Design review of a minibinder against a Methylococcaceae DUF2383 protein

A methionine projects from a helix of the target, a DUF2383 domain-containing protein from Methylococcaceae, and both helices of a 71-residue minibinder close around it. All structures here are computed rather than measured, as is every judgment that a replacement strengthens, weakens or preserves binding.

Target sequence: MLRTEKQVALDTVINSSRRSIDHYRWVADAGDDEQIKTLLDKLALERERIVDKLAPQMYKLGDMPSAPDPEKLAVEEMLTQLKATFSGDEKDVLLSSLDELDSQLLQEISEAVRLDFDAETLAILRELEKSVAEARKNRGN

Starting binder: SAEEALERAEQTILELNENARERIAAVREDEGLSDEEKKARVYAILYVLLRNGLRELRGFQERMRALRAAQ

A model of the two together, with the target as the first chain:
């Protein structure tokens, strides 16, 4: 029932990252700007590659990554409902939603790196932290 | 239950959308606002909708995780 502080922190970072990747791709597809779409898809792919290295680290903690897939279709439907109110002209609003998620993710990573994970897990967490920070910078902070 | 958590989240998203659409329609019909004022207010409404919607989706995922952990 109860997870350790490390298990909770790592699982939280993994799931928040995956939600942000899905949101990046959603925003990339919502607009008509090819340059923004290319940038967001690239950033999502980079984040996904790093998260794919992070998820196996849960096994070192005697746990398994959470399985969010039973709820994924429901989340996608609810995102579609939100999207129906927007047009493709609201780029600044859509981009600010990415910054909101990235800010929350950076806070979660910052909390996780303070724990005593092994060197490999810490290195991946710091790689993710750097990638998220650069993504915010590249979108114009 | 999982079904109750899903229904609650879906209803909240529906209400957020309906409220935003009504507020946007009211802004667009307000002949006392300039086009620039209308654009700014519509953008503010959409910003709040998106922020609140995303936070509800995060809350839904956390409730689902808590339900799975309790099994």
């Amino acid at each position: 029932m109860l997870r350790t502080e490390k298990q909770v922190a790592l699982d939280t970072v993994i799931n928040s990252s995956r939600r942000s990747i899905d949101h990046y791709r959603w925003v990339a597809d919502a607009g008509d700007d090819e340059q923004i779409k290319t940038l967001l898809d690239k950033l999502a792919l980079e984040r996904e590659r790093i998260v794919d290295k992070l998820a196996p680290q849960m096994y070192k903690l005697g746990d398994m990554p959470s399985a969010p897939d039973p709820e994924k279709l429901a989340v996608e439907e609810m995102l579609t409902q939100l999207k129906a109110t927007f047009s493709g002209d609201e780029k600044d609003v859509l981009l600010s939603s990415l910054d909101e998620l990235d800010s929350q993710l950076l806070q979660e990573i910052s909390e996780a790196v303070r724990l005593d994970f092994d060197a490999e897990t810490l290195a991946i967490l710091r790689e993710l932290e750097k990638s998220v920070a650069e993504a915010r910078k590249n979108r114009g902070n | 239950s999982a079904e109750e958590a899903l229904e609650r989240a879906e209803q909240t998203i529906l209400e957020l959308n309906e409220n935003a659409r009504e507020r946007i329609a009211a802004v667009r019909e307000d002949e006392g606002l300039s086009d620039e004022e209308k654009k700014a207010r519509v953008y503010a409404i959409l910003y709040v909708l998106l922020r609140n919607g995303l936070r509800e989706l995060r809350g839904f995922q956390e409730r689902m995780r808590a339900l799975r952990a309790a099994q």

That methionine is the target's Met78. The binder's first helix meets it and the nearby Leu82 and Thr85, while the second runs from the target's Val93 to a charged patch around Arg19 and Glu71. Each variant alters the working design, meaning the best binder so far, and is compared with it.

The first variant changes glutamate 10 to glutamine, asparagine 17 to serine and arginine 51 to serine. In the first helix, Glu10 rests on the target's Met78, and Asn17 touches Leu82 and hydrogen-bonds to Thr85 and the Gln81 backbone. In the second, Arg51 lies against the target's Glu100. With these replacements, the binder is predicted to hold the target far more firmly, and all three are kept. Gln10 stays on Met78, both serines only graze the target, and the binder's Leu14 settles against Gln81. Smaller side chains may let the helices seat better, but no one replacement can be credited.

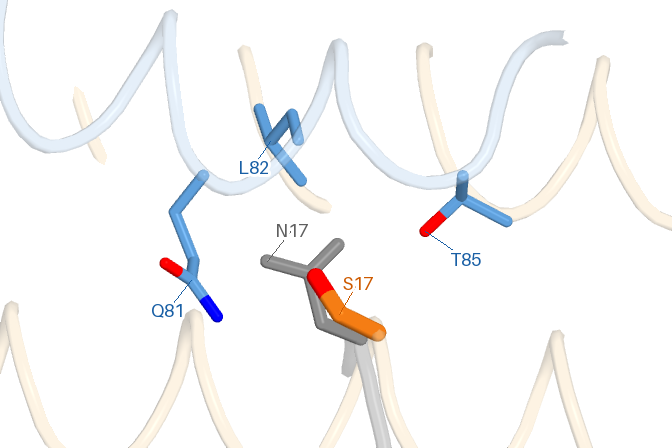
Asparagine 17 to serine, with the old side chain gray, the new one orange, and target Gln81, Leu82 and Thr85 blue. Each close-up shows one of several predicted models, with close polar atoms joined by dashes; some don't hold up in repeat predictions, and the text doesn't count them.

Glutamate 62 to aspartate shortens a second-helix side chain that forms a salt bridge with the target's Arg19. Predicted binding is enhanced in this mutant, which becomes the working design. The bridge persists, so the contacts do not explain the gain, though a less flexible acid may be easier to fix in place.

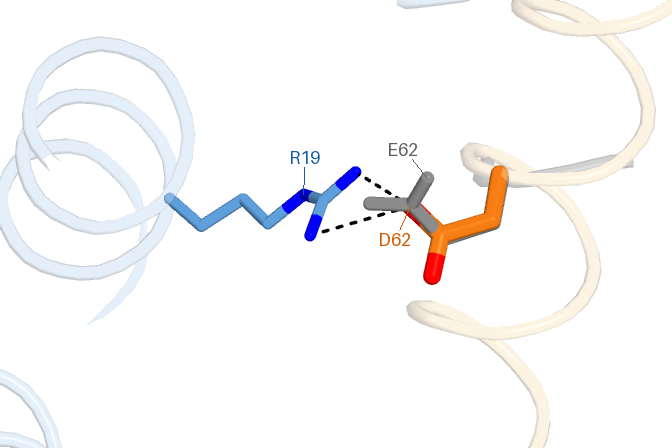
Glutamate 62 to aspartate, beside target Arg19.

Leucine 14 to asparagine alters a first-helix residue that now only brushes the target's Gln81. Assessed for binding, the variant is predicted to be far weaker than the working design. Asn14 also brushes Gln81, while the binder's Tyr43 loses the target's Asp89 and Glu90, and its Leu46 loses Thr85. Asparagine suits helices poorly, which might contribute to these distant shifts.

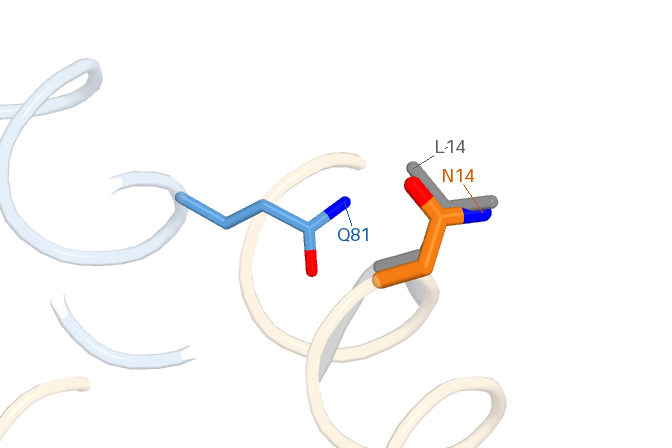
Leucine 14 to asparagine, beside target Gln81.

Leucine 14 to glutamine puts a longer amide at the same light contact with the target's Gln81. With it, the modelled binder may well bind far less avidly, so leucine stays. The contacts are essentially unchanged and offer no explanation. Glutamine is comfortable in helices, so helix preference cannot account for both losses.

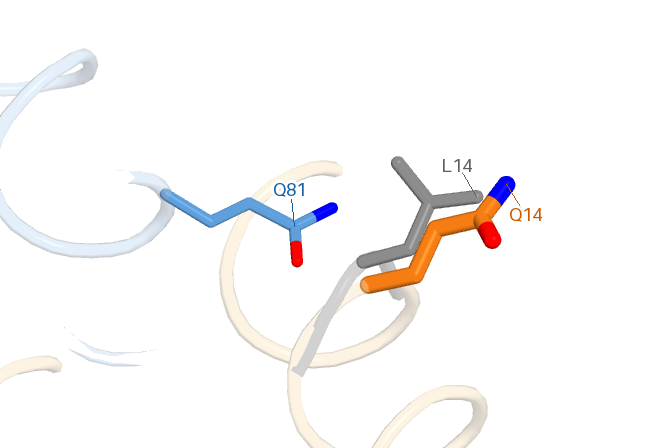
Leucine 14 to glutamine, beside target Gln81.

Tyrosine 43 to lysine, leucine 57 to arginine and aspartate 62 to valine come together in the second helix. The tyrosine meets the target's Asp89 backbone, Glu90 and Val93, the leucine covers Met78 and Leu79, and the aspartate pairs with Arg19. In this model, the set appears to leave the binder far worse at binding. Lys43 gains a salt bridge to the target's Asp92, but Arg57 moves to Val75 and Val62 has no lasting partner. Losing both nonpolar cover and the Arg19 bridge probably hurts, in unknown shares.

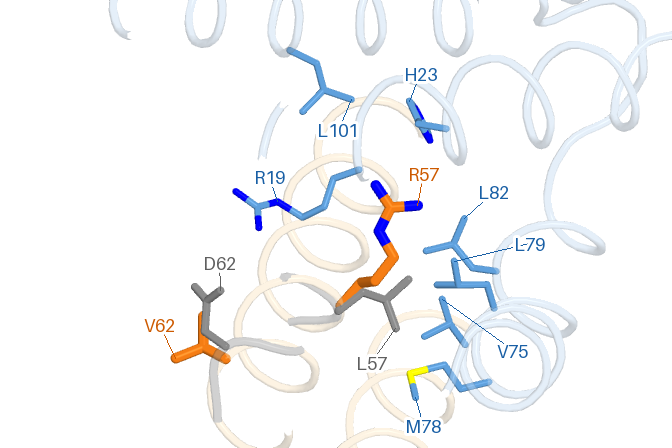
Leucine 57 to arginine and aspartate 62 to valine, with target Arg19, Val75, Met78 and Leu79.

The next variant combines isoleucine 13 to threonine, leucine 50 to phenylalanine and arginine 65 to phenylalanine. The isoleucine touches the target's Met78, Gln81 and Leu82, the leucine sits among Trp26, Phe86, Leu94 and Ser97, and the arginine bonds to Asn15 and Asp69. With these, the binder is expected to hold the target far less firmly. No reliable bound arrangement emerges, so new contacts are unknown. Weaker packing, crowding and a lost salt bridge are all plausible causes.

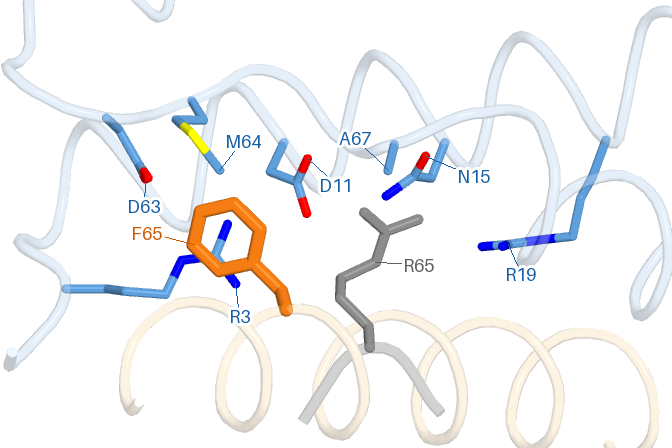
Arginine 65 to phenylalanine, near target Asp11, Asn15 and Arg19.

Alanine 20 to arginine enlarges a first-helix residue that just reaches the target's Thr85. The mutant's computed binding is greatly diminished, and its placement on the target is uncertain. There may be too little room here for a long, charged side chain.

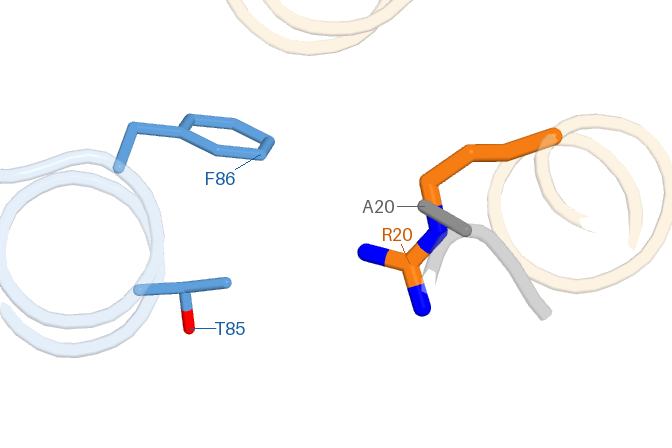
Alanine 20 to arginine, beside target Thr85 and Phe86.

Tyrosine 47 to arginine replaces a second-helix ring that leans on the target's Glu100 and hydrogen-bonds to it. This variant is predicted to bind more strongly than the working design and takes its place. Arg47 hydrogen-bonds to the target's Ser96, and the binder's Tyr43 shifts from Asp89 and Glu90 to Asp92. A positive charge probably suits this acidic stretch of the target, although no new salt bridge appears.

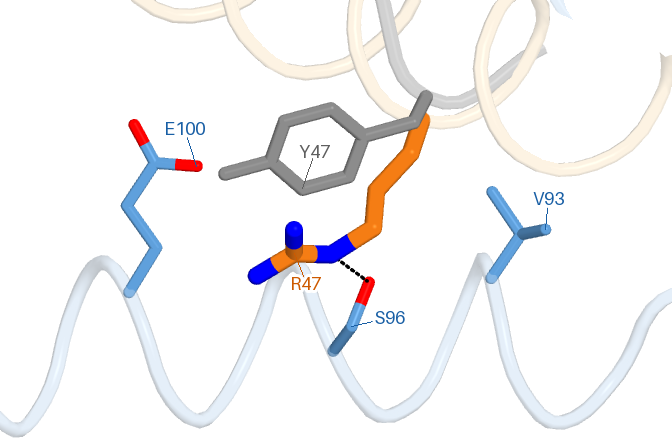
Tyrosine 47 to arginine, with target Val93, Ser96 and Glu100.

Serine 17 to glutamate lengthens a side chain that skims the target's Gln81, Leu82 and Thr85. With it, the modelled binder may well bind less avidly. Glu17 nevertheless hydrogen-bonds to Gln81 and lies against Leu82. Drawing a charge out of water beside a leucine may cost more than those contacts return.

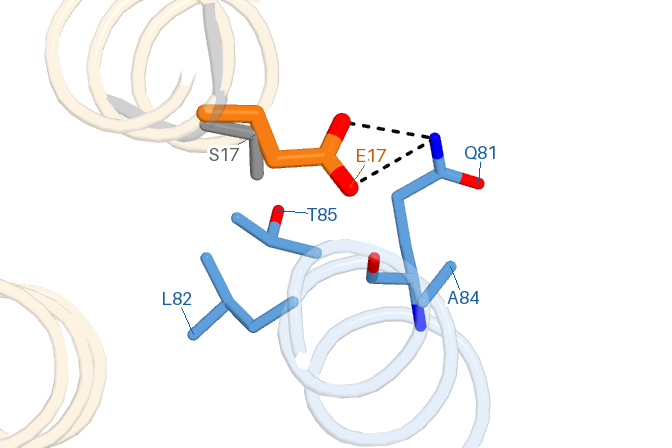
Serine 17 to glutamate, with target Gln81, Leu82 and Thr85.

Arginine 58 to tryptophan changes a second-helix residue that pairs with the target's Glu108 but sits near the like-charged Arg19. In this model, the replacement appears to leave the binder worse at binding. Trp58 lies against the target's Arg19, His23 and Leu101, and its backbone hydrogen-bonds to Arg19. The lost salt bridge seems to outweigh both the added packing and any relief from repulsion.

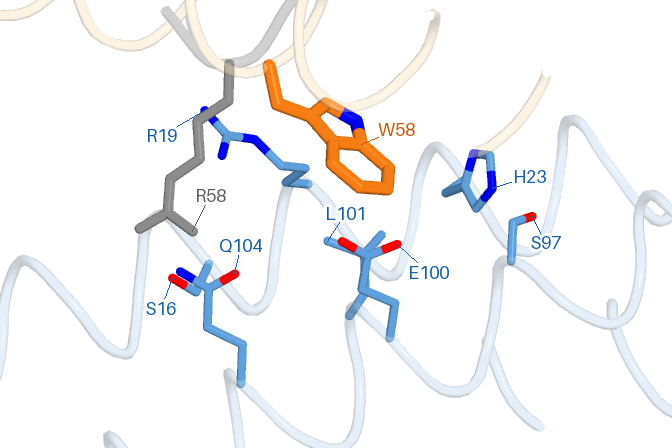
Arginine 58 to tryptophan, with target Arg19, His23 and Leu101.

Glutamine 10 to glutamate and aspartate 62 to glutamate restore two starting residues, alongside leucine 49 to phenylalanine. The glutamine touches the target's Met78, the aspartate pairs with Arg19, and the second-helix leucine rests on Leu82 and Thr85. With all three, the binder is predicted to hold the target far less firmly, and it has no dependable placement. The ring may crowd the interface, but the reversions could also contribute.

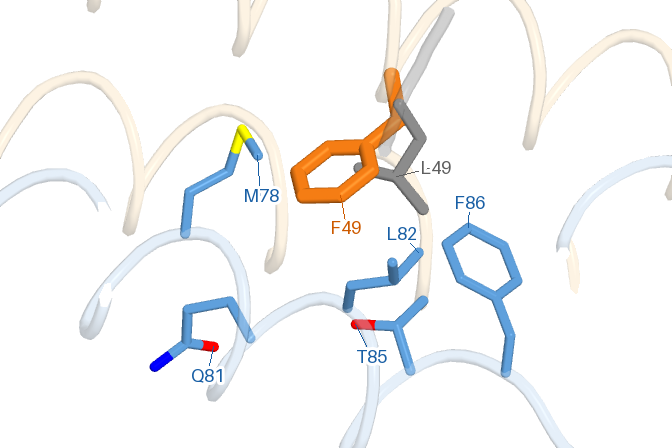
Leucine 49 to phenylalanine, near target Leu82, Thr85 and Phe86.

Leucine 50 to isoleucine reshapes a second-helix side chain now lying on the target's Val93, Leu94 and Ser97. Predicted binding is roughly preserved in the mutant, and leucine is retained. Ile50 keeps only Ser97, while the binder's Leu54 picks up the target's Leu101, perhaps compensating.

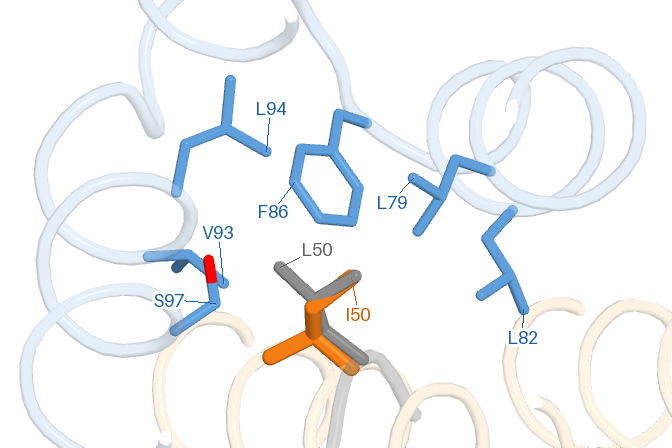
Leucine 50 to isoleucine, with target Val93, Leu94 and Ser97.

Another variant joins serine 17 to proline, arginine 28 to glutamine and leucine 50 to phenylalanine. The serine grazes the target around Leu82, the first-helix arginine hydrogen-bonds to Ser87, and the leucine contacts Val93, Leu94 and Ser97. When binding is computed, this variant is far weaker than the working design and cannot be placed reliably. Proline can disrupt a helix and phenylalanine may be too bulky, but neither is tested alone.

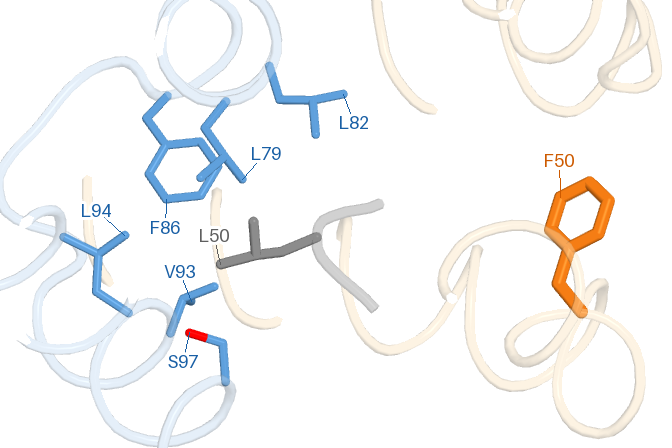
Leucine 50 to phenylalanine, overlaid on the earlier design's pose near target Phe86, Val93, Leu94 and Ser97.

Leucine 14 to glutamine returns, with the leucine now resting against the target's Gln81. With it, the modelled binder may well bind much as before, and the working design stands. Gln14 makes no persistent contact. The same replacement was very costly before Arg47 entered the binder, so its effect may depend on context, though the contacts do not show how.

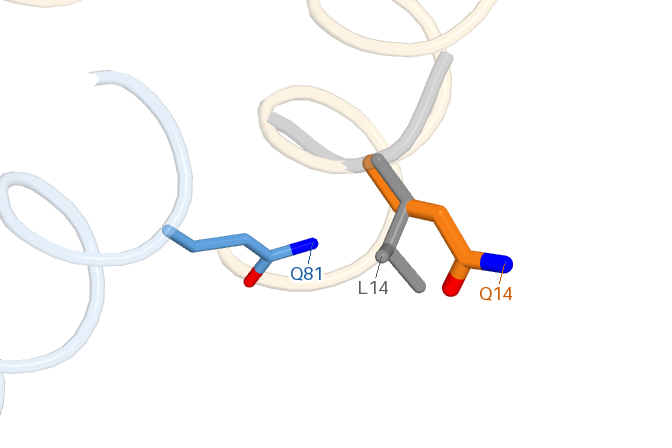
Leucine 14 to glutamine, next to target Gln81.

Alanine 20 to glycine removes the methyl group that brushes the target's Thr85. In this model, the binder appears no better or worse at binding, and alanine stays. Gly20 still skims Thr85, although the binder's Leu46 loses touch with it. Together with the arginine result, this suggests that smallness matters more than the methyl itself.

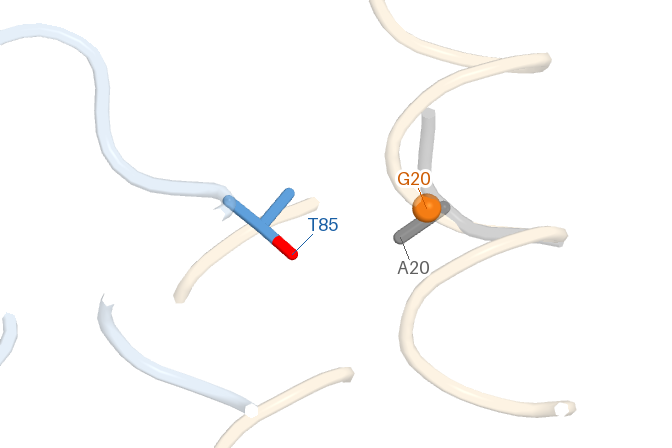
Alanine 20 to glycine, beside target Thr85.

Leucine 50 to aspartate puts an acid where the leucine meets the target's Val93, Leu94 and Ser97. With it, the binder is expected to hold the target far less firmly. No trustworthy complex results, probably because burying a charge on this largely nonpolar patch carries a cost that isoleucine avoids.

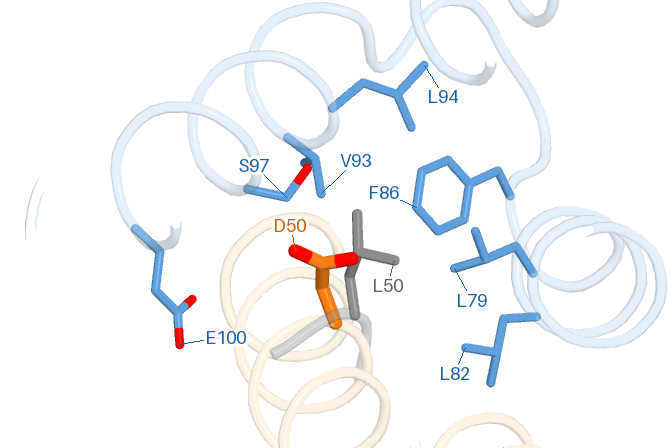
Leucine 50 to aspartate, overlaid on the earlier design's pose near target Val93, Leu94 and Ser97.

Serine 17 to glycine, leucine 54 to isoleucine and arginine 68 to glutamine are made together. The serine skims the target's Gln81, Leu82 and Thr85. From the second helix, the leucine touches the target's His23 and Ser97, and the arginine rests on Pro70 and bridges to Asp69 and Glu71. The mutant's predicted binding is sharply diminished. Gly17 grazes only Thr85, Ile54 turns to the target's Leu101, and Gln68 finds no stable partner. Lost salt bridges and a looser first helix are possible causes that cannot be separated.

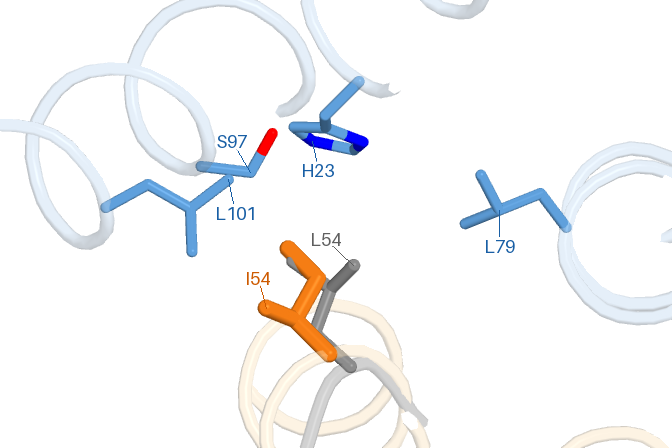
Leucine 54 to isoleucine, with target His23, Leu79, Ser97 and Leu101.

Arginine 28 to glutamine, now alone, changes the residue that hydrogen-bonds to Ser87 in a target loop. The variant is predicted to bind about as strongly as the working design and is not adopted. Gln28 has no lasting contact, suggesting that this bond is dispensable.

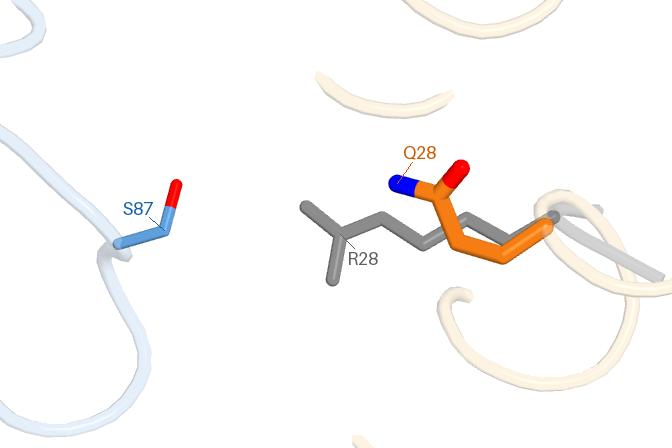
Arginine 28 to glutamine, beside target Ser87.

The best design overall carries Gln10, Ser17, Arg47, Ser51 and Asp62. It is predicted to bind far better than the starting binder, with a confidently modelled interface.

Final binder: SAEEALERAQQTILELSENARERIAAVREDEGLSDEEKKARVYAILRVLLSNGLRELRGFQDRMRALRAAQ

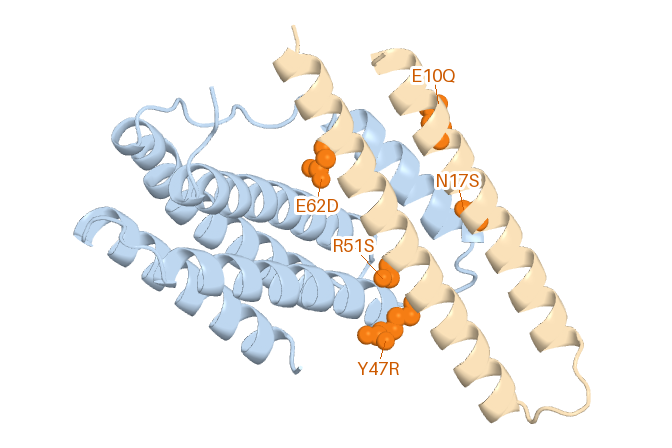
The final complex, with the target pale blue, the binder pale orange and side chains that differ from the start as orange spheres.

The predictions favor a nonpolar center, with the binder's Ala9, Ile13, Leu49, Leu57 and Phe60 covering the target helix around Met78 and Leu82. Beside them, the binder's Leu46, Leu50 and Leu54 cover the target's Phe86, Val93 and Ser97. Binder position 50 does best with leucine or isoleucine, and positions 17 and 20 with small residues such as serine and alanine, respectively.

Around that center they favor complementary polar groups: binder Asp62 against target Arg19, and binder arginines at 47, 58, 65 and 68 facing the target's Ser96, Glu108, Asp11 and Asp69, and Asp69 and Glu71, respectively. They disfavor acids at binder positions 17 and 50, arginine at 20 and tryptophan at 58, and leucine is the safer choice at 14. Phenylalanine at 49 or 50, arginine at 57 and proline or glycine at 17 also look risky, though each appears only alongside other replacements.